The target is a 4'-phosphopantetheinyl transferase domain-containing protein from Agaricomycetes.

Target sequence: MTILGVGVDVLQLSRITSLMSRRTPERMALRILNSHELRLWSALPPDGAQRMRYIAVRWAIKEAAYKAIYHVVKPTWKELSYRTIEGQGSKPFLIYEPLDITEAVKLGQLHASVSHDGDYVFATVIAEAREDALSYVSRYLNLRPLHERARLTLS

Starting nanobody, numbered sequentially along the chain: QVQLVESGGGLVQPGGSLRLSCAASGFDLDLYAMNWVRQPPGKGLEWVSGISAGFGTTVYADSVEGRFTIIRDNDKKMVYLQMTSLKTEDTAVYYCAKDHPGGFPGPRGDFDHEGQGTQVTVSS

The predicted pose of the binder on its target:
Amino acid sequence: MTILGVGVDVLQLSRITSLMSRRTPERMALRILNSHELRLWSALPPDGAQRMRYIAVRWAIKEAAYKAIYHVVKPTWKELSYRTIEGQGSKPFLIYEPLDITEAVKLGQLHASVSHDGDYVFATVIAEAREDALSYVSRYLNLRPLHERARLTLS
Amino acid sequence: QVQLVESGGGLVQPGGSLRLSCAASGFDLDLYAMNWVRQPPGKGLEWVSGISAGFGTTVYADSVEGRFTIIRDNDKKMVYLQMTSLKTEDTAVYYCAKDHPGGFPGPRGDFDHEGQGTQVTVSS
């Protein structure tokens, strides 16, 4: 496993709450969340607390993701998704879904963890290299040293 | 209507300091990444620094890291570039740029808006 990057972000919930009071929660949600996340957000109770936390967590984790990967790809807020498998109640996972497929192949798996302490959200993201491209090339191109074949594939 | 107005440029000696300002209007500064880009004499645009939306992660080009600081003041609708330890290589027109929709800051070349620019000249 090769690590391409690590990103960390710390976000104060009360500052997000203040911002959303001035701008409306819907406007922030439309900016930060993709269509899948917006559907889930809209299904949360309208009292604001769960909806606020949903946005704050995704804000923190997408900032951390950006820091982990921006030297390799140029993500947008909506190309990053922090979601669960529907109906399972499992731990959420982070995925990079760019519109341009040539960007998708530059990364492997993203790993994310979120912690809460009082008024703060702490997010960590680790990005892996995509092993399948290197493994595939080395298996079917045996005319050159592996490091040359892998370098040619990546460039 | 979106407007970005840069100011604070001037003539300064090597090793000197300047603070550039960018007055932003016509959009929610809180919600967008903001960048500084520069154009040295006779060259193309070079990304200098950026700050992400809201409470903002800052990022810098290698050539300016440790010397320049990007600052966002959402209440005053201002973005600043504090420059120290200036070198002759920093001579350029400096532009404030609003990031593309849904983007993070960085060396992308396609920005929604740029200001008119402010000249920085570092010379003995």

Every structure here, and every gain, loss or lack of change, is computed rather than measured.

What does G102H/R108W do to the starting design?

The variant ranks lower. Originally, binder G102 shares a backbone-to-backbone hydrogen bond with target W77, and binder R108 rests against target K74. The variant has no reliable predicted pose, and this step cannot separate the two replacements.

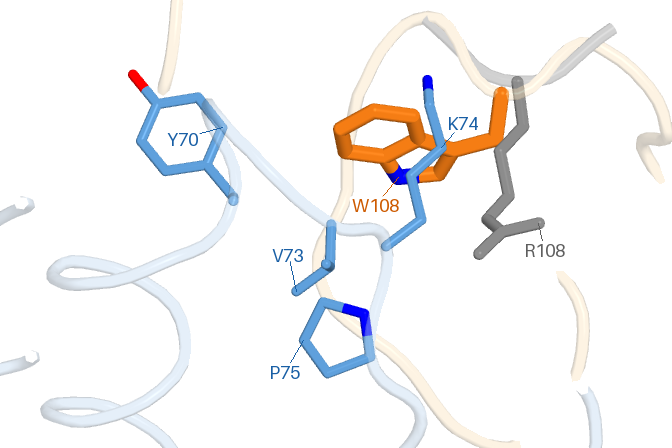
R108W overlaid on the earlier pose near target Y70, K74 and P75, with the old side chain gray, the new one orange and target residues blue. These views use one predicted model apiece and draw its polar contacts as dashes; a bond that most other predictions lack is treated as absent in the text.

How does G102H fare on its own?

It also ranks worse than the start, so the histidine alone is enough to hurt this design. The binder's placement is again uncertain, leaving the fate of the bond to target W77 unknown.

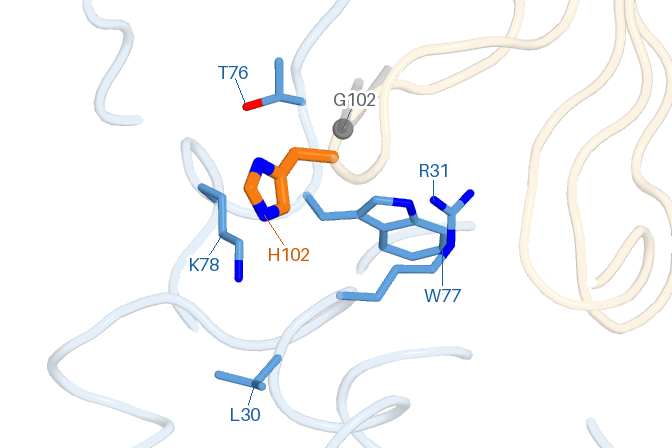
G102H beside target R31, W77 and K78.

What happens with S52R?

It is far inferior by the score. Binder S52 hydrogen-bonds to target E63. Arginine could in principle pair with that acid, but no dependable pose emerges, perhaps because the site lacks room for so long a side chain.

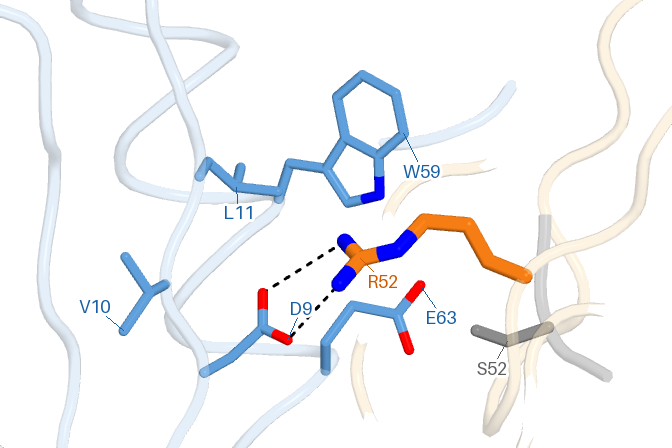
S52R with target D9, W59 and E63.

What is the effect of F55Y?

This replacement is predicted to weaken binding greatly. Binder F55 lies against target R15 and I16. Tyrosine adds only a hydroxyl, which may be costly to bury there, though the modelled complex is too uncertain to confirm that.

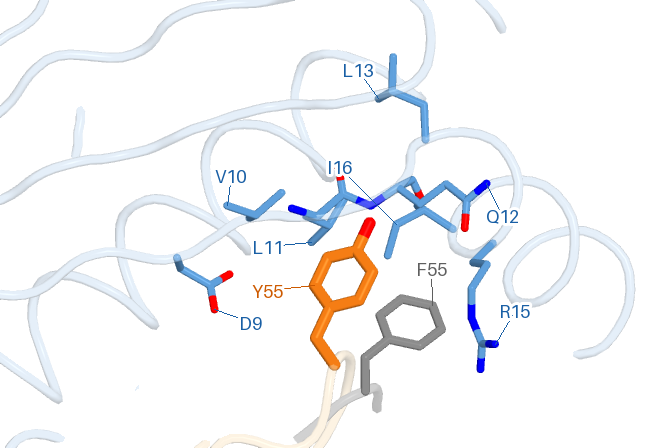
F55Y overlaid on the earlier pose near target L13, R15 and I16.

Where does P101Q/F104T rank?

It ranks lower than the start. Binder P101 only grazes target R31, but binder F104 nestles among target K62, E63, Y66, P75, T76, W77 and L80. Threonine would probably leave much of that pocket empty, but there is no trustworthy pose, and losing the proline may matter too.

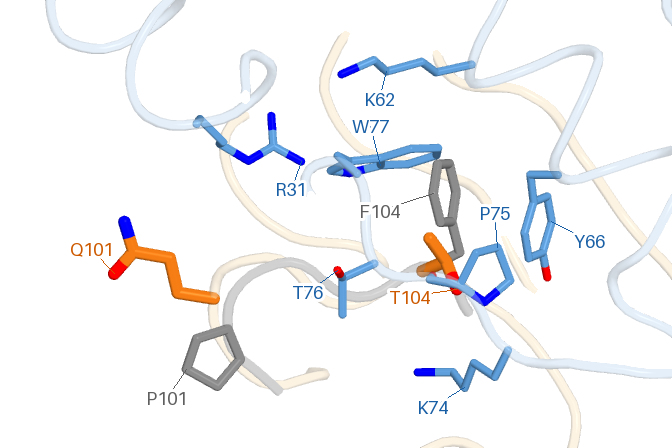
P101Q/F104T among target R31, K62, Y66 and W77.

What comes of L31Y/G103N?

The variant is expected to be a much weaker binder. The backbone of binder L31 hydrogen-bonds to target R31, while binder G103 just brushes target W77. Both replacements add bulk and might disturb their loops, but the variant cannot be placed reliably, so the cause stays open.

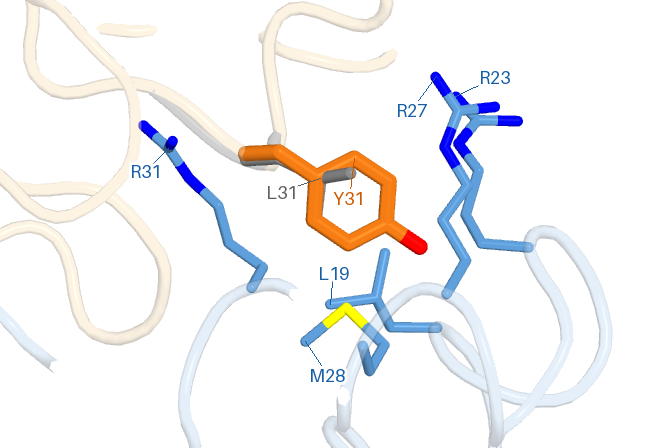
L31Y overlaid on the earlier pose near target R27, M28 and R31.

How about P101N/F104Y?

This pair is inferior by the score and yields no clear pose. Asparagine removes the proline's constraint on the backbone near target R31. Tyrosine keeps an aromatic ring for the pocket around target Y66, W77 and L80 but adds a polar tip. Either could be responsible.

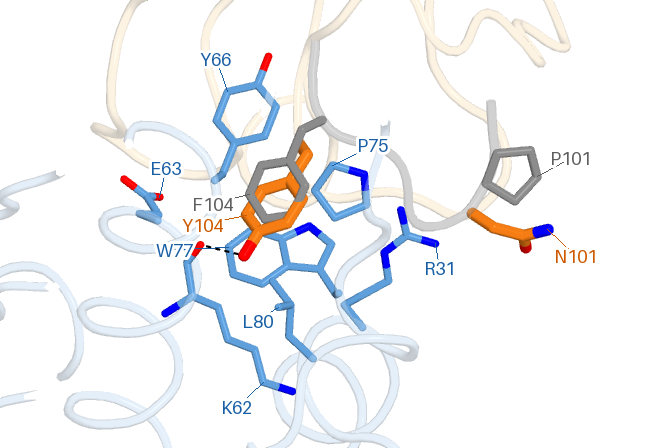
P101N/F104Y with target R31, Y66, W77 and L80.

And F104W alone?

It ranks worse, and its contacts cannot be established. This step isolates binder position 104. Together with the threonine and tyrosine variants, it suggests that the pocket around target Y66 and W77 suits phenylalanine's size and nonpolar ring.

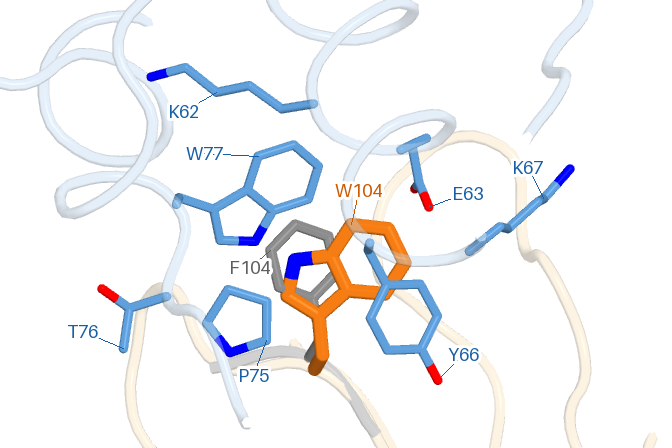
F104W overlaid on the earlier pose among target K62, Y66, P75 and W77.

What does V59A/R108Y do?

The pair is predicted to weaken binding. Binder V59 touches target Y66 and Y70, and binder R108 touches target K74. Alanine may give up nonpolar contact with the two rings, but with two replacements and an uncertain pose, neither can be singled out.

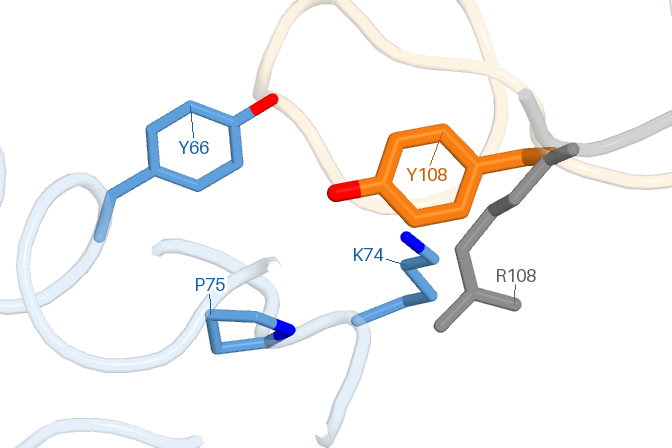
R108Y near target Y66, K74 and P75.

How does H100Y compare?

It ranks lower, so the start remains the best design so far. Binder H100 makes only glancing contact with target R31, and the tyrosine variant has no convincing pose. The contacts do not explain this loss.

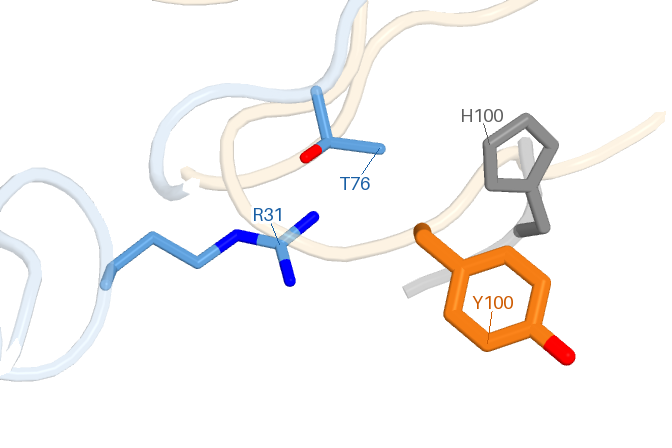
H100Y overlaid on the earlier pose near target R31 and T76.

What happens with A53L?

It ranks far higher and is carried forward as the best design so far. Binder A53 hardly reaches target W59 and E63, whereas leucine settles against both target W59 and W77. The branched, nonpolar side chain probably fills a hydrophobic space that alanine leaves open.

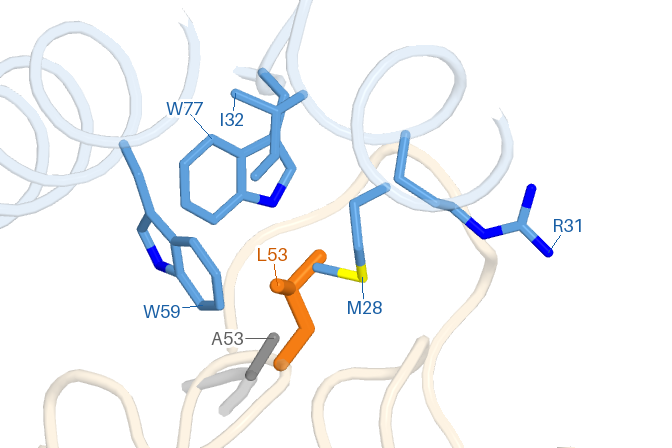
A53L with target I32, W59 and W77.

What does L53Y do at the same position?

Tyrosine is inferior to leucine by the score, so L53 stays. The ring touches target W59 but no longer W77, and the binder shifts. Salt bridges from binder D28 to target R27 and from binder D30 to target R22 disappear, as does binder L31's contact with target M28. Tyrosine seems too large or too polar for this space.

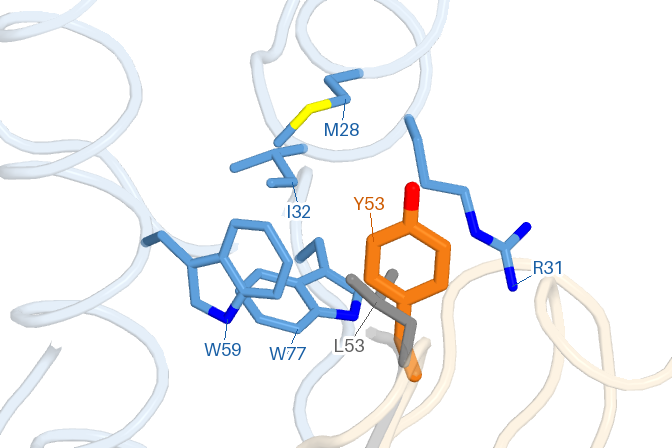
L53Y with target M28, W59 and W77.

How does G102H fare with L53 in place?

It ranks about level with the best design so far and is not kept. Histidine preserves the backbone bond to target W77 and adds contact with target R31 and K78. Binder L53 also reaches target I32, but binder D30 loses its salt bridge to target R22, so gains and losses may cancel. The same replacement hurts the starting design, which shows that its effect depends on the rest of the sequence.

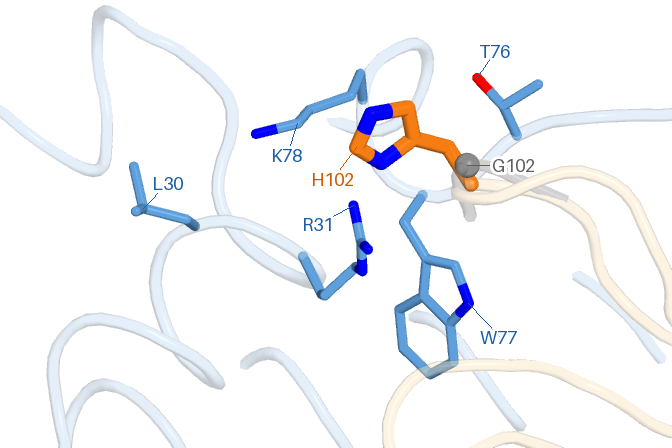
G102H near target R31, W77 and K78.

What is the effect of L31P?

A much weaker binder is expected. Binder L31 leans on target M28 and R31 and hydrogen-bonds to the latter through its backbone. Proline restricts the backbone and lacks an amide hydrogen, so it may distort this loop, although no reliable pose shows how.

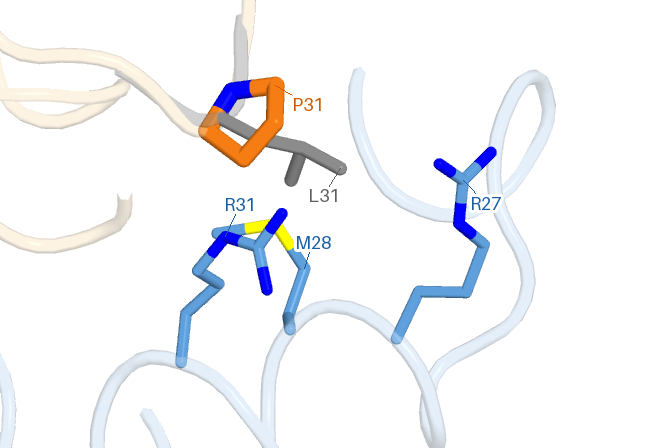
L31P overlaid on the earlier pose near target R27, M28 and R31.

Where does H100R/R108W rank?

It ranks better, and both replacements join A53L in the best design so far. Just before this step, neither binder H100 nor R108 holds a steady target contact. W108 now lies against target Y70, K74 and P75, while R100 sits near target K74, a like charge. Binder D110 gains a salt bridge to that lysine and binder L53 reaches target I32, while binder F55 loses contact with target W59. The broad tryptophan ring is a plausible source of the gain, but no variant tests it alone.

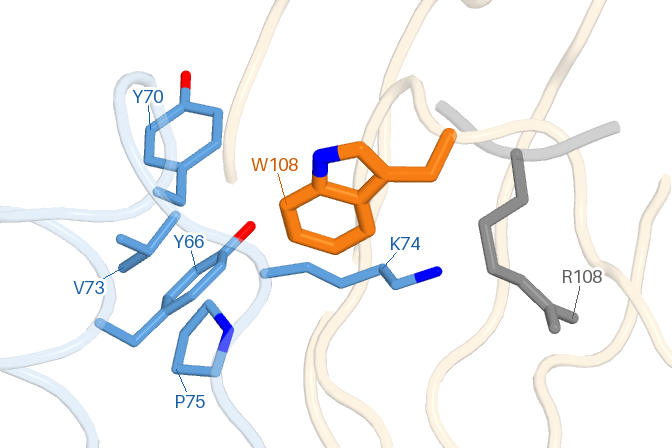
R108W beside target Y70, K74 and P75.

What comes of L31W/T57W?

The pair ranks far lower than the best design so far. Binder W31 adds contact with target R23 but loses the backbone bond to target R31. Binder W57 still touches target Y66 and K67 but gives up threonine's hydrogen bonds to target D9 and E63. New polar contacts form elsewhere, while binder D30, V59 and W108 each lose some packing. One or both large rings may be crowding the interface.

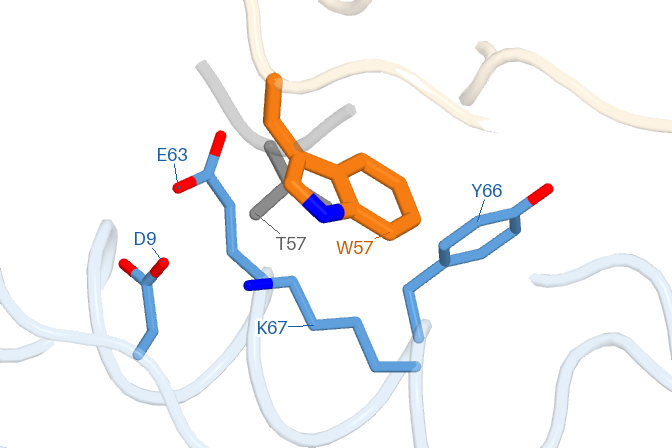
T57W with target D9, E63, Y66 and K67.

How does G102L compare?

It is predicted to weaken binding sharply. The backbone bond to target W77 is gone, and leucine only skims target T76 and W77. Binder L53 loses target I32, and easing the like-charge pairing of binder R100 with target K74 evidently does not compensate. Since histidine can keep the backbone bond in another background, the trouble may be losing that bond rather than simply having a side chain here.

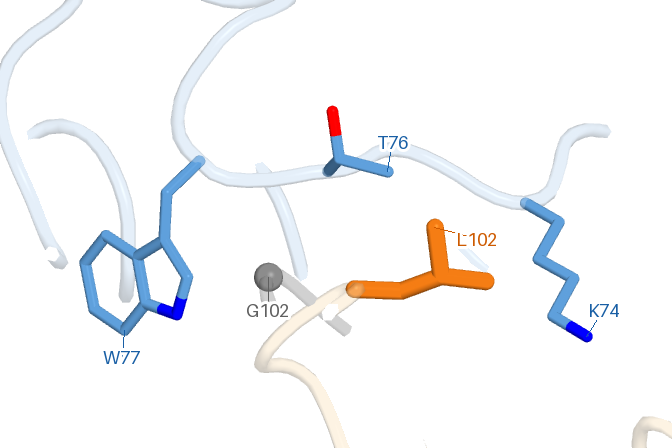
G102L near target K74, T76 and W77.

What does T57A/V59F do?

The ranking is essentially unchanged, and the pair is not kept. Binder A57 loses the hydrogen bonds to target D9 and E63, while binder F59 keeps target Y66 and Y70 and adds K67. Elsewhere, binder D99 gains a salt bridge to target R31, binder W108 reaches target Y66, and binder D75 loses its bridge to target R22. These changes may offset one another.

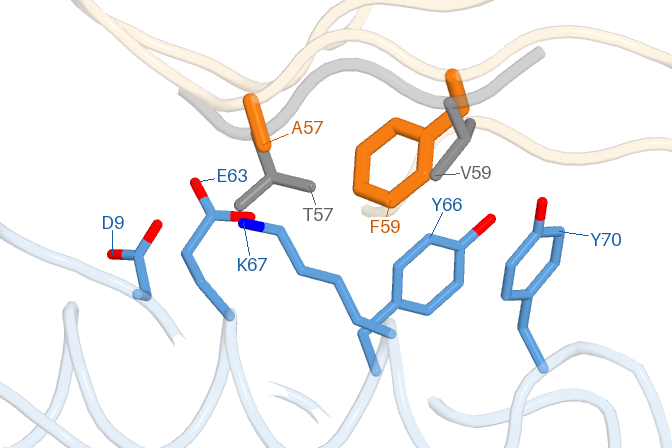
T57A/V59F among target D9, E63, Y66, K67 and Y70.

Which design is best overall?

It is A53L/H100R/R108W, which ranks far higher than the start and has a confidently predicted interface.

Its sequence: QVQLVESGGGLVQPGGSLRLSCAASGFDLDLYAMNWVRQPPGKGLEWVSGISLGFGTTVYADSVEGRFTIIRDNDKKMVYLQMTSLKTEDTAVYYCAKDRPGGFPGPWGDFDHEGQGTQVTVSS

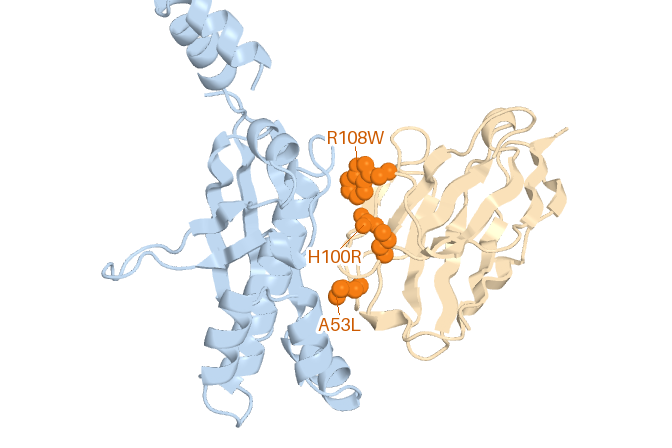
The whole final complex, with the target pale blue, the binder pale orange and the A53L/H100R/R108W side chains as orange spheres.

What does this target want from a binder?

The predictions favor nonpolar side chains sized to fit the target's aromatic residues. The clearest case is leucine at binder position 53, against target I32, W59 and W77, where alanine and tyrosine both rank lower. They also favor phenylalanine at 104, in the pocket around target Y66, W77 and L80. Tryptophan at 108 covers target Y70, K74 and P75, though its benefit is seen only together with R100.

Around this core, the best design keeps binder L31 against target M28 and R31, and binder F55 against target R15 and L19. Binder D28, D30, D75 and D110 supply acids for target R22, R23, R27 and K74, and the small binder S52 hydrogen-bonds to target E63. The backbones of binder L31, G102 and P105 bond to target R31, W77 and Y66, respectively. Binder T57's hydrogen bonds appear dispensable, at least alongside V59F.

The predictions disfavor arginine at binder position 52, tyrosine at 53 or 55, proline at 31, leucine at 102, tryptophan at 104, and paired tryptophans at 31 and 57. Added bulk seems to pay only where it fills open space and leaves the backbone hydrogen bonds intact.